Residue Changes in a Nanobody Modelled against Archease

The target is protein archease from an Acidobacteriota bacterium, and the binder is a nanobody. The structures and the changes in binding described here are a computational model's predictions, not laboratory observations. Residues are numbered sequentially along each chain, not by an antibody scheme.

Target, archease: MTTSGYREIDHTADVGFEIWADSIPGLFAEAVLALSEVCYERTAVLWAEERSMEVRGTDPEEQLVRWLQETYLQLESGLWLTAAATNVVVKGEMVKGILHGEPIDPARHTLHSEIKAITYHGLKIVREHGLWRTTVVVDV

Starting nanobody: EVQLVESGGGQVETGGSLRLSCQASGSTSSILLMAWFRQRPGKEREFVATIRSKTGKTTYGSSVKGRFTISRDNAKSTVYLQMNSLKPEDTAVYYCYAMLFGSSSWGQGTQVTVSS

In silico complex, binder last:
């Protein structure tokens, strides 16, 4: 039985992925995995380094978008690849956690399409059948 | 799409020096990094050096650190590999590599032979 997970969904010209988890912090951790899979082959990324991450948002949807934007910034600004997020805590307007990953290694990594934006399109975090769920759409 | 052309390979004696060049053409503004790899006889292709397009940050494979230097000429979309203190084990086909979002490109390779 899978208490968290993600899957890519059909979407027009953009990429969408459905995410679910048994907690809000778990949903944020799972979202990092889904985003990373859009950007590169995540299983090729080693847990060699840690980076603390903290964002703020006024509601869960804004928090999630900013969380993913900050995750992507690691790749965009420094070619640092994220493999996973752990120790995710959501308190009030703050979301923090630890990203695990490594700098890009041309011998082991290639990059998928560039993400132009993480959108609010259709974004709603809901609880269904004991699980938290959302769909995230990114422009590529 | 990016095309890469290497030059500067050849034969040199142990302890000698050689400079390889790799010129990129096409969508060169989209290149995130360029790198050199080599394939020694009977071995798999291995990483030699890389330089990031935006920052110019360089990283080297352990077997060449201190002896090889990667550099770039932004105006010519060209990267260089200065190889000093060459050893017979540096004998290989050297390949230029460029990484972009969604793709990567390899050159055809240039032979470097280091004689005793």
């Amino acid at each position: 039985m899978t208490t968290s997970g993600y899957r890519e969904i059909d979407h027009t010209a953009d990429v969408g992925f459905e995410i679910w988890a048994d907690s809000i912090p778990g949903l944020f951790a799972e979202a990092v995995l889904a985003l990373s899979e859009v950007c590169y082959e995540r299983t090729a990324v080693l847990w060699a380094e840690e980076r603390s991450m903290e964002v703020r948002g006024t509601d869960p949807e804004e928090q999630l978008v900013r969380w993913l934007q900050e995750t992507y910034l690691q790749l965009e600004s420094g070619l640092w690849l994220t493999a996973a997020a752990t120790n995710v805590v959501v308190k009030g307007e703050m979301v923090k956690g630890i990203l695990h990953g490594e700098p890009i290694d041309p011998a082991r990594h290639t990059l998928h399409s560039e993400i132009k934006a993480i959108t609010y399109h259709g974004l709603k975090i809901v609880r269904e059948h004991g699980l938290w769920r959302t769909t995230v759409v990114v422009d590529v | 799409e990016v095309q890469l052309v290497e030059s500067g390979g050849g034969q040199v004696e142990t302890g000698g020096s050689l400079r390889l060049s790799c010129q990129a053409s096409g969508s060169t503004s989209s290149i995130l990094l360029m790198a050199w790899f080599r394939q020694r006889p009977g071995k798999e292709r291995e990483f030699v050096a890389t330089i990031r397009s935006k920052t110019g940050k360089t990283t080297y494979g352990s077997s060449v650190k201190g002896r090889f230097t990667i550099s770039r000429d932004n105006a010519k979309s060209t990267v260089y590999l200065q190889m000093n203190s060459l050893k017979p084990e540096d004998t290989a086909v050297y390949y230029c590599y460029a990484m972009l979002f969604g793709s990567s490109s390899w050159g055809q390779g240039t032979q470097v032979t280091v004689s005793s």

In the starting model, the nanobody sits on two loop stretches of archease, one around Gly78 and Leu79 and the other from Ile104 to Glu114. Target Pro106 is a shared contact: binder residues Leu33, Phe37, Thr50, Tyr97 and Met99 all pack against it. In CDR2, Arg52 hydrogen-bonds to the backbone of target Gly78 and lies against Leu79. In CDR3, Phe101 packs on Leu111, Ser113 and Glu114, while the backbone of Gly102 hydrogen-bonds with that of Leu111 and His112. This design is the first template, and a variant replaces it only when predicted to bind better.

The first variant carries the swap Phe101 to Lys, at the CDR3 position that packs on target Leu111, Ser113 and Glu114. In this mutant, predicted target binding is greatly diminished, and the template stays. The model no longer places the lysine variant reliably on archease. A plausible reason is that a charged, flexible chain replaces an aromatic ring beside Leu111, and the nearby acid Glu114 does not make up for it.

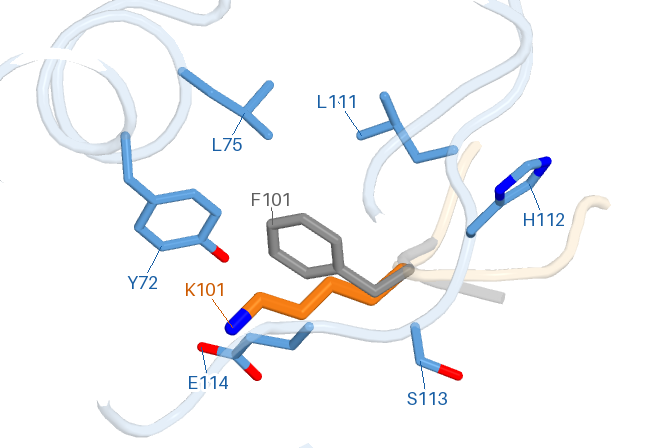
Close-up of Phe101 to Lys, with the old side chain gray, the new one orange and target residues including Leu111, Ser113 and Glu114 blue. Only one of the repeated predictions is pictured each time, with dashes for its possible hydrogen bonds; the text goes by what most predictions agree on, which may be fewer bonds.

The next swap, Phe101 to Ile, keeps the position greasy but removes the ring that meets Leu111, Ser113 and Glu114. Relative to the template, it is likely to be strongly detrimental to binding the target, and it is set aside. Again no dependable placement emerges. Isoleucine is smaller than phenylalanine and not aromatic, so hydrophobicity alone may not be enough here.

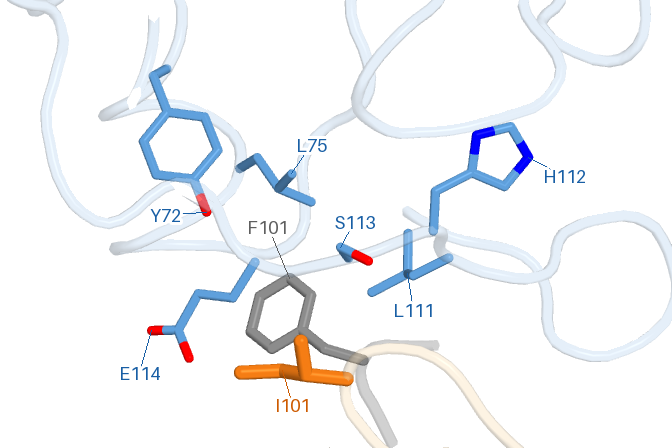
Close-up of Phe101 to Ile, with target residues including Leu111, Ser113 and Glu114.

Phe101 to Leu tests another aliphatic side chain in place of the same ring and its contacts with Leu111, Ser113 and Glu114. Should this swap be adopted, the target is expected to be held far more weakly, so the template is unchanged. The predicted complex loses its definition once more. Leucine, too, lacks the size and aromatic character of phenylalanine, which may be what this site misses.

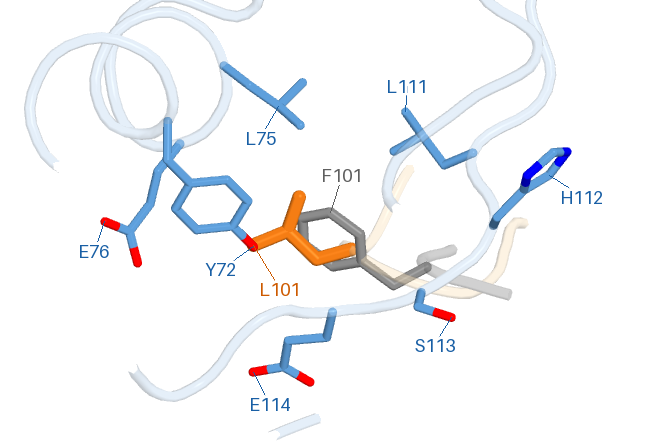
Close-up of Phe101 to Leu, with target residues including Leu111, Ser113 and Glu114.

Met99 to Trp moves to a CDR3 residue whose side chain packs on target Ile104, Pro106 and Leu111. Benchmarked against the template, the tryptophan variant ranks far lower for predicted binding and is not carried forward. The model finds no trustworthy arrangement for it. Tryptophan is hydrophobic but much bulkier than methionine, and that extra size may be poorly tolerated among these contacts.

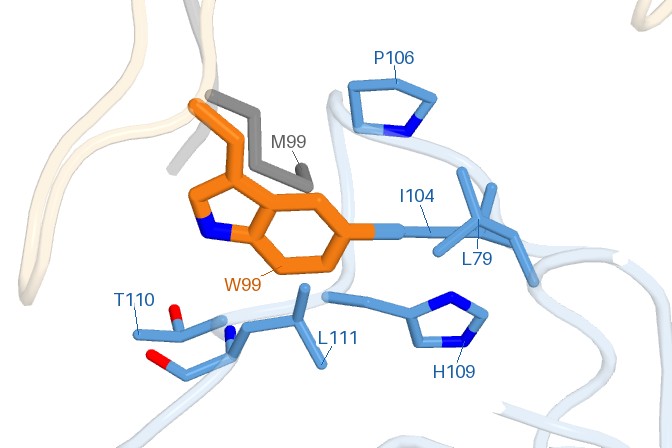
Close-up of Met99 to Trp, with target residues including Ile104, Pro106 and Leu111.

Tyr97 to Glu replaces a CDR3 aromatic that packs on target Pro106. In this mutant, predicted binding to the target is severely diminished, and the template stands. Glutamate keeps only a marginal contact with Pro106, and Phe101 no longer packs on Ser113. An acidic side chain is probably a poor substitute for an aromatic ring against proline.

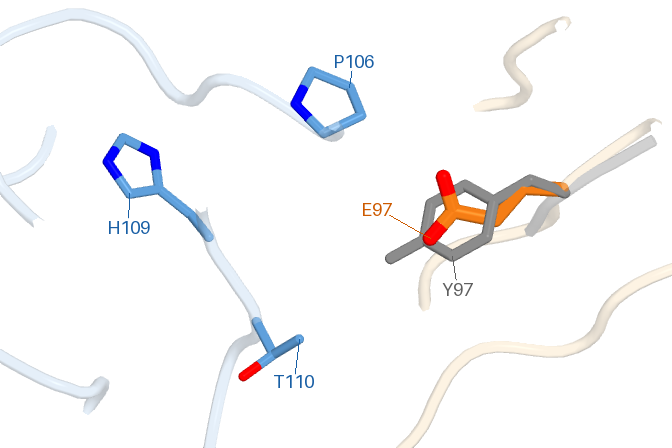
Close-up of Tyr97 to Glu, with target residues including Pro106.

Ser104 to Gln concerns a CDR3 residue that has no steady contact with archease in the template. Relative to that template, the swap is likely to be beneficial for binding the target, and the glutamine variant becomes the new template. Gln104 now packs on target Thr110. Its longer polar side chain may simply reach a polar neighbor that serine does not.

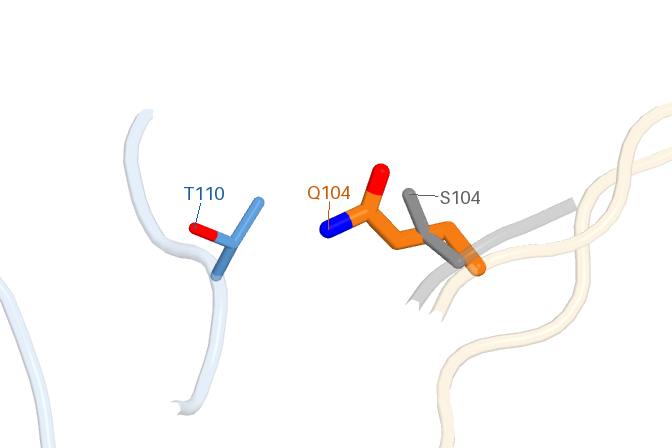
Close-up of Ser104 to Gln, with target residue Thr110.

With Gln104 in place, Gly102 to Trp alters the residue whose backbone hydrogen-bonds with that of target Leu111 and His112. Should this swap be adopted, the target is predicted to be held far more weakly, and the template remains as it was. The variant has no reliable modelled position. Glycine has no side chain, so a large indole here may be hard to accommodate.

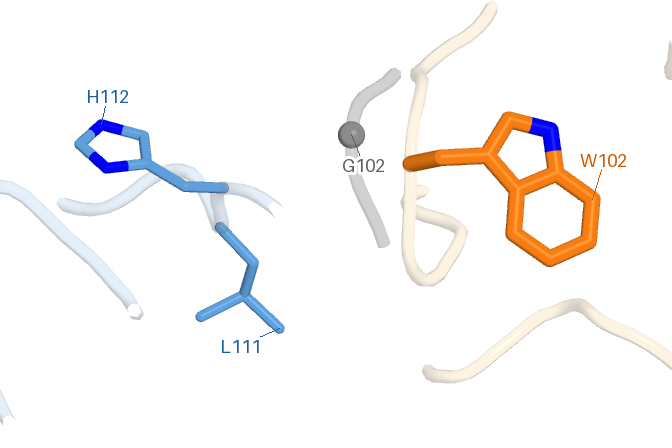
Close-up of Gly102 to Trp, with target residues Leu111 and His112.

Gly102 to Arg puts a long, charged side chain at the same backbone-bonding position. Benchmarked against the template, the arginine variant ranks lower for predicted binding, and it is not kept. The backbone hydrogen bonds with Leu111 and His112 survive, and Arg102 also packs on target Ser113. The listed contacts therefore do not explain the loss; a cost of adding bulk at a glycine is one possibility.

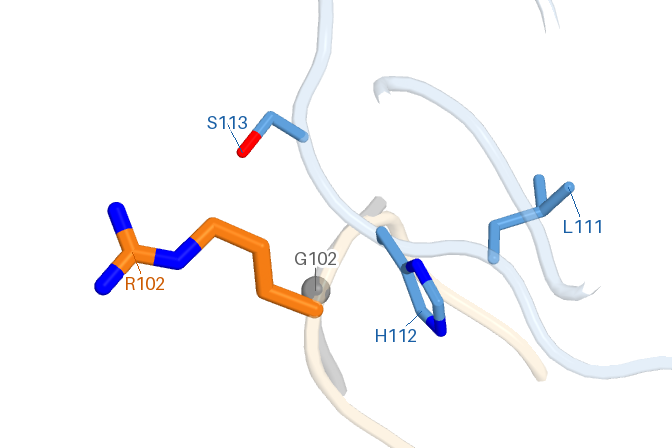
Close-up of Gly102 to Arg, with target residues Leu111, His112 and Ser113.

Phe101 to Asn returns to the aromatic position, which in the current template touches target Leu75 as well as Leu111, Ser113 and Glu114. In this mutant, predicted target binding is greatly diminished, and the template is retained. The asparagine variant cannot be placed with confidence. Its small, polar amide is likely a poor match for the two leucines.

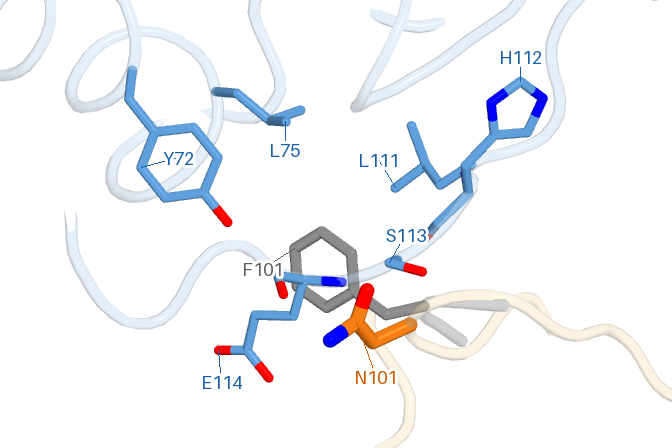
Close-up of Phe101 to Asn, with target residues including Leu75, Leu111, Ser113 and Glu114.

Thr50 to Ile changes a CDR2 residue that packs on target Pro106. Relative to the template, the swap is likely to be strongly detrimental to binding the target, and it is dropped. Ile50 still packs on Pro106, but binder Phe47 loses its contacts with Pro106 and Ala107, and Arg52 loses its hydrogen bond to the backbone of Gly78. The larger, wholly nonpolar side chain may disturb its neighbors.

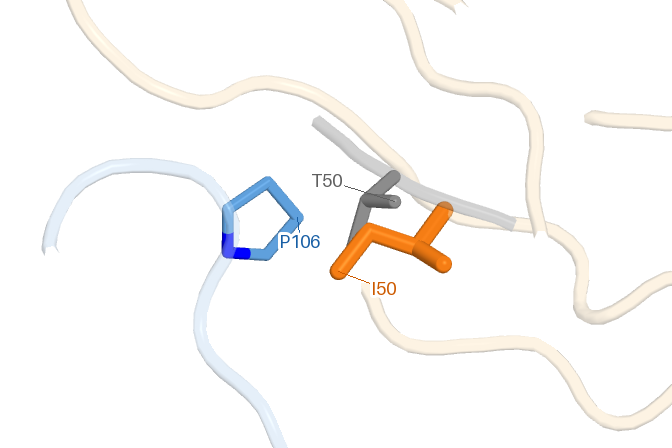
Close-up of Thr50 to Ile, with target residue Pro106.

Phe101 to Leu is now tried beside Gln104, where the phenylalanine packs on Leu75, Leu111, Ser113 and Glu114. Should it be adopted, the target is expected to be held far more weakly, so the template does not change. The modelled complex is again uncertain. Gln104 does not rescue leucine, which fits the idea that the missing ring matters.

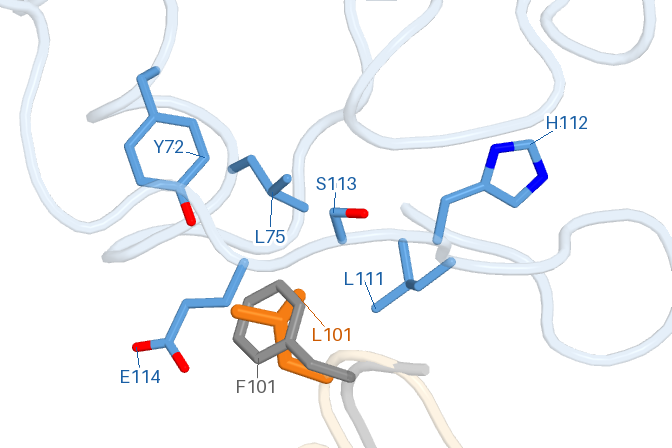
Close-up of Phe101 to Leu beside Gln104, with target residues including Leu75, Leu111, Ser113 and Glu114.

Gly102 to Thr brings a modest, branched side chain to the glycine that pairs through its backbone with Leu111 and His112. Benchmarked against the template, the threonine variant ranks far lower for predicted binding and is discarded. Both hydrogen bonds disappear, leaving only a slight touch on His112. Even a medium-sized side chain may be too much here.

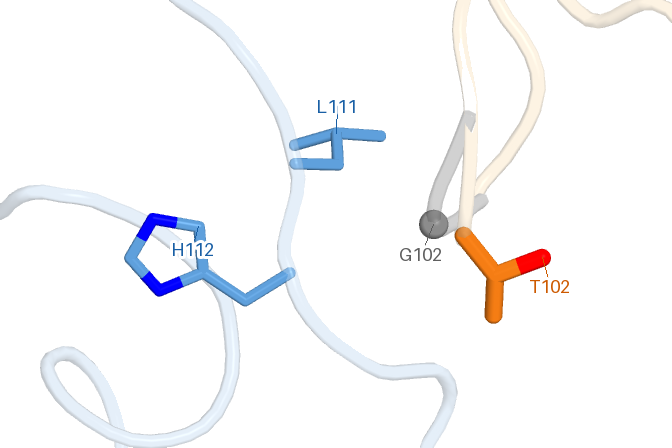
Close-up of Gly102 to Thr, with target residues Leu111 and His112.

Leu32 to Asn alters a CDR1 residue that packs on target Leu79. In this mutant, predicted target binding is greatly diminished, and the template holds. Yet Asn32 packs on both Leu79 and Leu111, binder Lys54 gains a hydrogen bond to the backbone of Glu76, and Met99 gains packing on Thr110. These contacts do not account for the result, though a polar amide is a less natural partner for leucine.

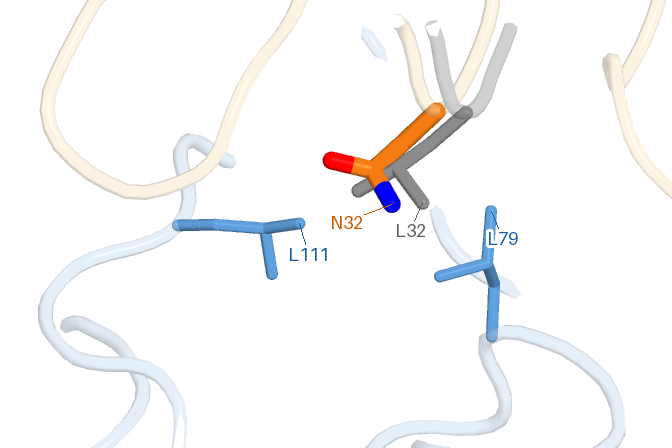
Close-up of Leu32 to Asn, with target residues Leu79 and Leu111.

Arg52 to Leu removes the CDR2 side chain that hydrogen-bonds to the backbone of Gly78 and packs on Leu79. Relative to the template, the swap is likely to be beneficial for binding the target, and the leucine variant becomes the template. Leu52 keeps the packing on Leu79, which Leu33 now joins, while Phe47 loses Ala107. Lys54 and Met99 make the same gains as in the Asn32 variant, so those gains alone are not a sufficient explanation. A nonpolar match with Leu79 may outweigh the lost hydrogen bond.

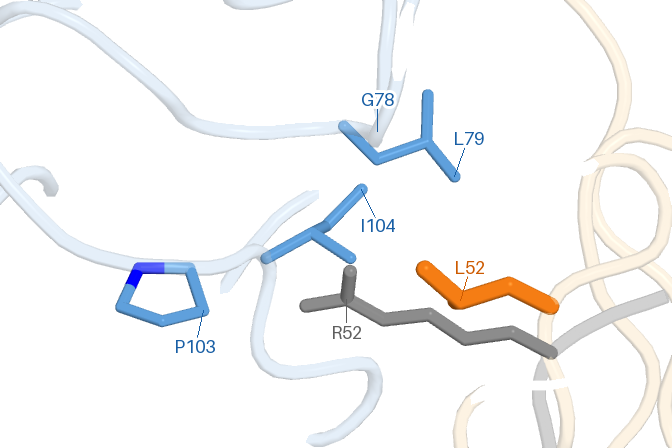
Close-up of Arg52 to Leu, with target residues including Gly78 and Leu79.

Gln104 to Thr shortens the side chain that packs on target Thr110. Should this swap be adopted, the target is predicted to be held about equally tightly, and the template keeps its glutamine. Thr104 only grazes Thr110. Close packing there thus seems dispensable in this template, perhaps because a smaller polar side chain also suits the site.

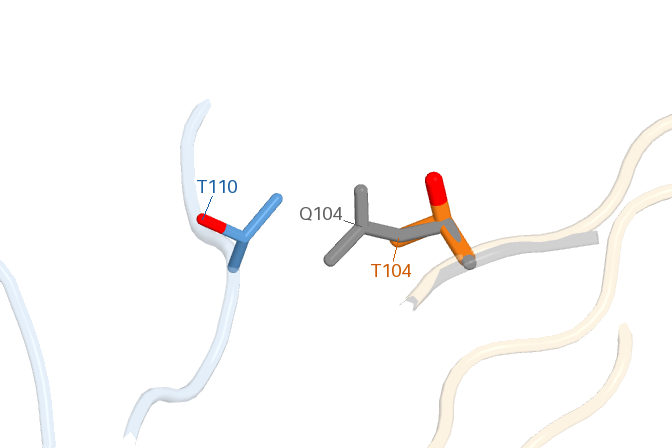
Close-up of Gln104 to Thr, with target residue Thr110.

The best design overall is therefore the template carrying Gln104 and Leu52, predicted to bind far better than the starting nanobody.

Final nanobody: EVQLVESGGGQVETGGSLRLSCQASGSTSSILLMAWFRQRPGKEREFVATILSKTGKTTYGSSVKGRFTISRDNAKSTVYLQMNSLKPEDTAVYYCYAMLFGSQSWGQGTQVTVSS

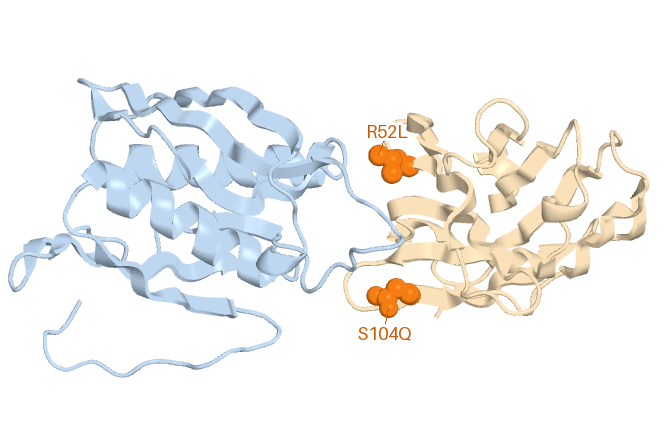
The whole final complex, with archease pale blue, the nanobody pale orange and the side chains that differ from the start shown as orange spheres.

For this archease surface, the predictions favor a mostly hydrophobic binder face around target Pro106, Leu79 and Leu111. Position 101 is the most thoroughly tested: phenylalanine is favored over lysine, isoleucine, leucine and asparagine, so the ring is worth keeping. Position 102 favors glycine, since tryptophan, arginine and threonine all do worse, even when the backbone hydrogen bonds persist. Single tests favor tyrosine over glutamate at 97, methionine over tryptophan at 99, threonine over isoleucine at 50 and leucine over asparagine at 32; other side chains there remain open. At 52, leucine is favored over arginine beside Leu79, even at the price of a hydrogen bond. Position 104 is more forgiving: glutamine improves on serine, and threonine then matches glutamine. What to avoid is charge at 97 or 101, added bulk at 99 or 102, and the assumption that more contacts must mean tighter predicted binding.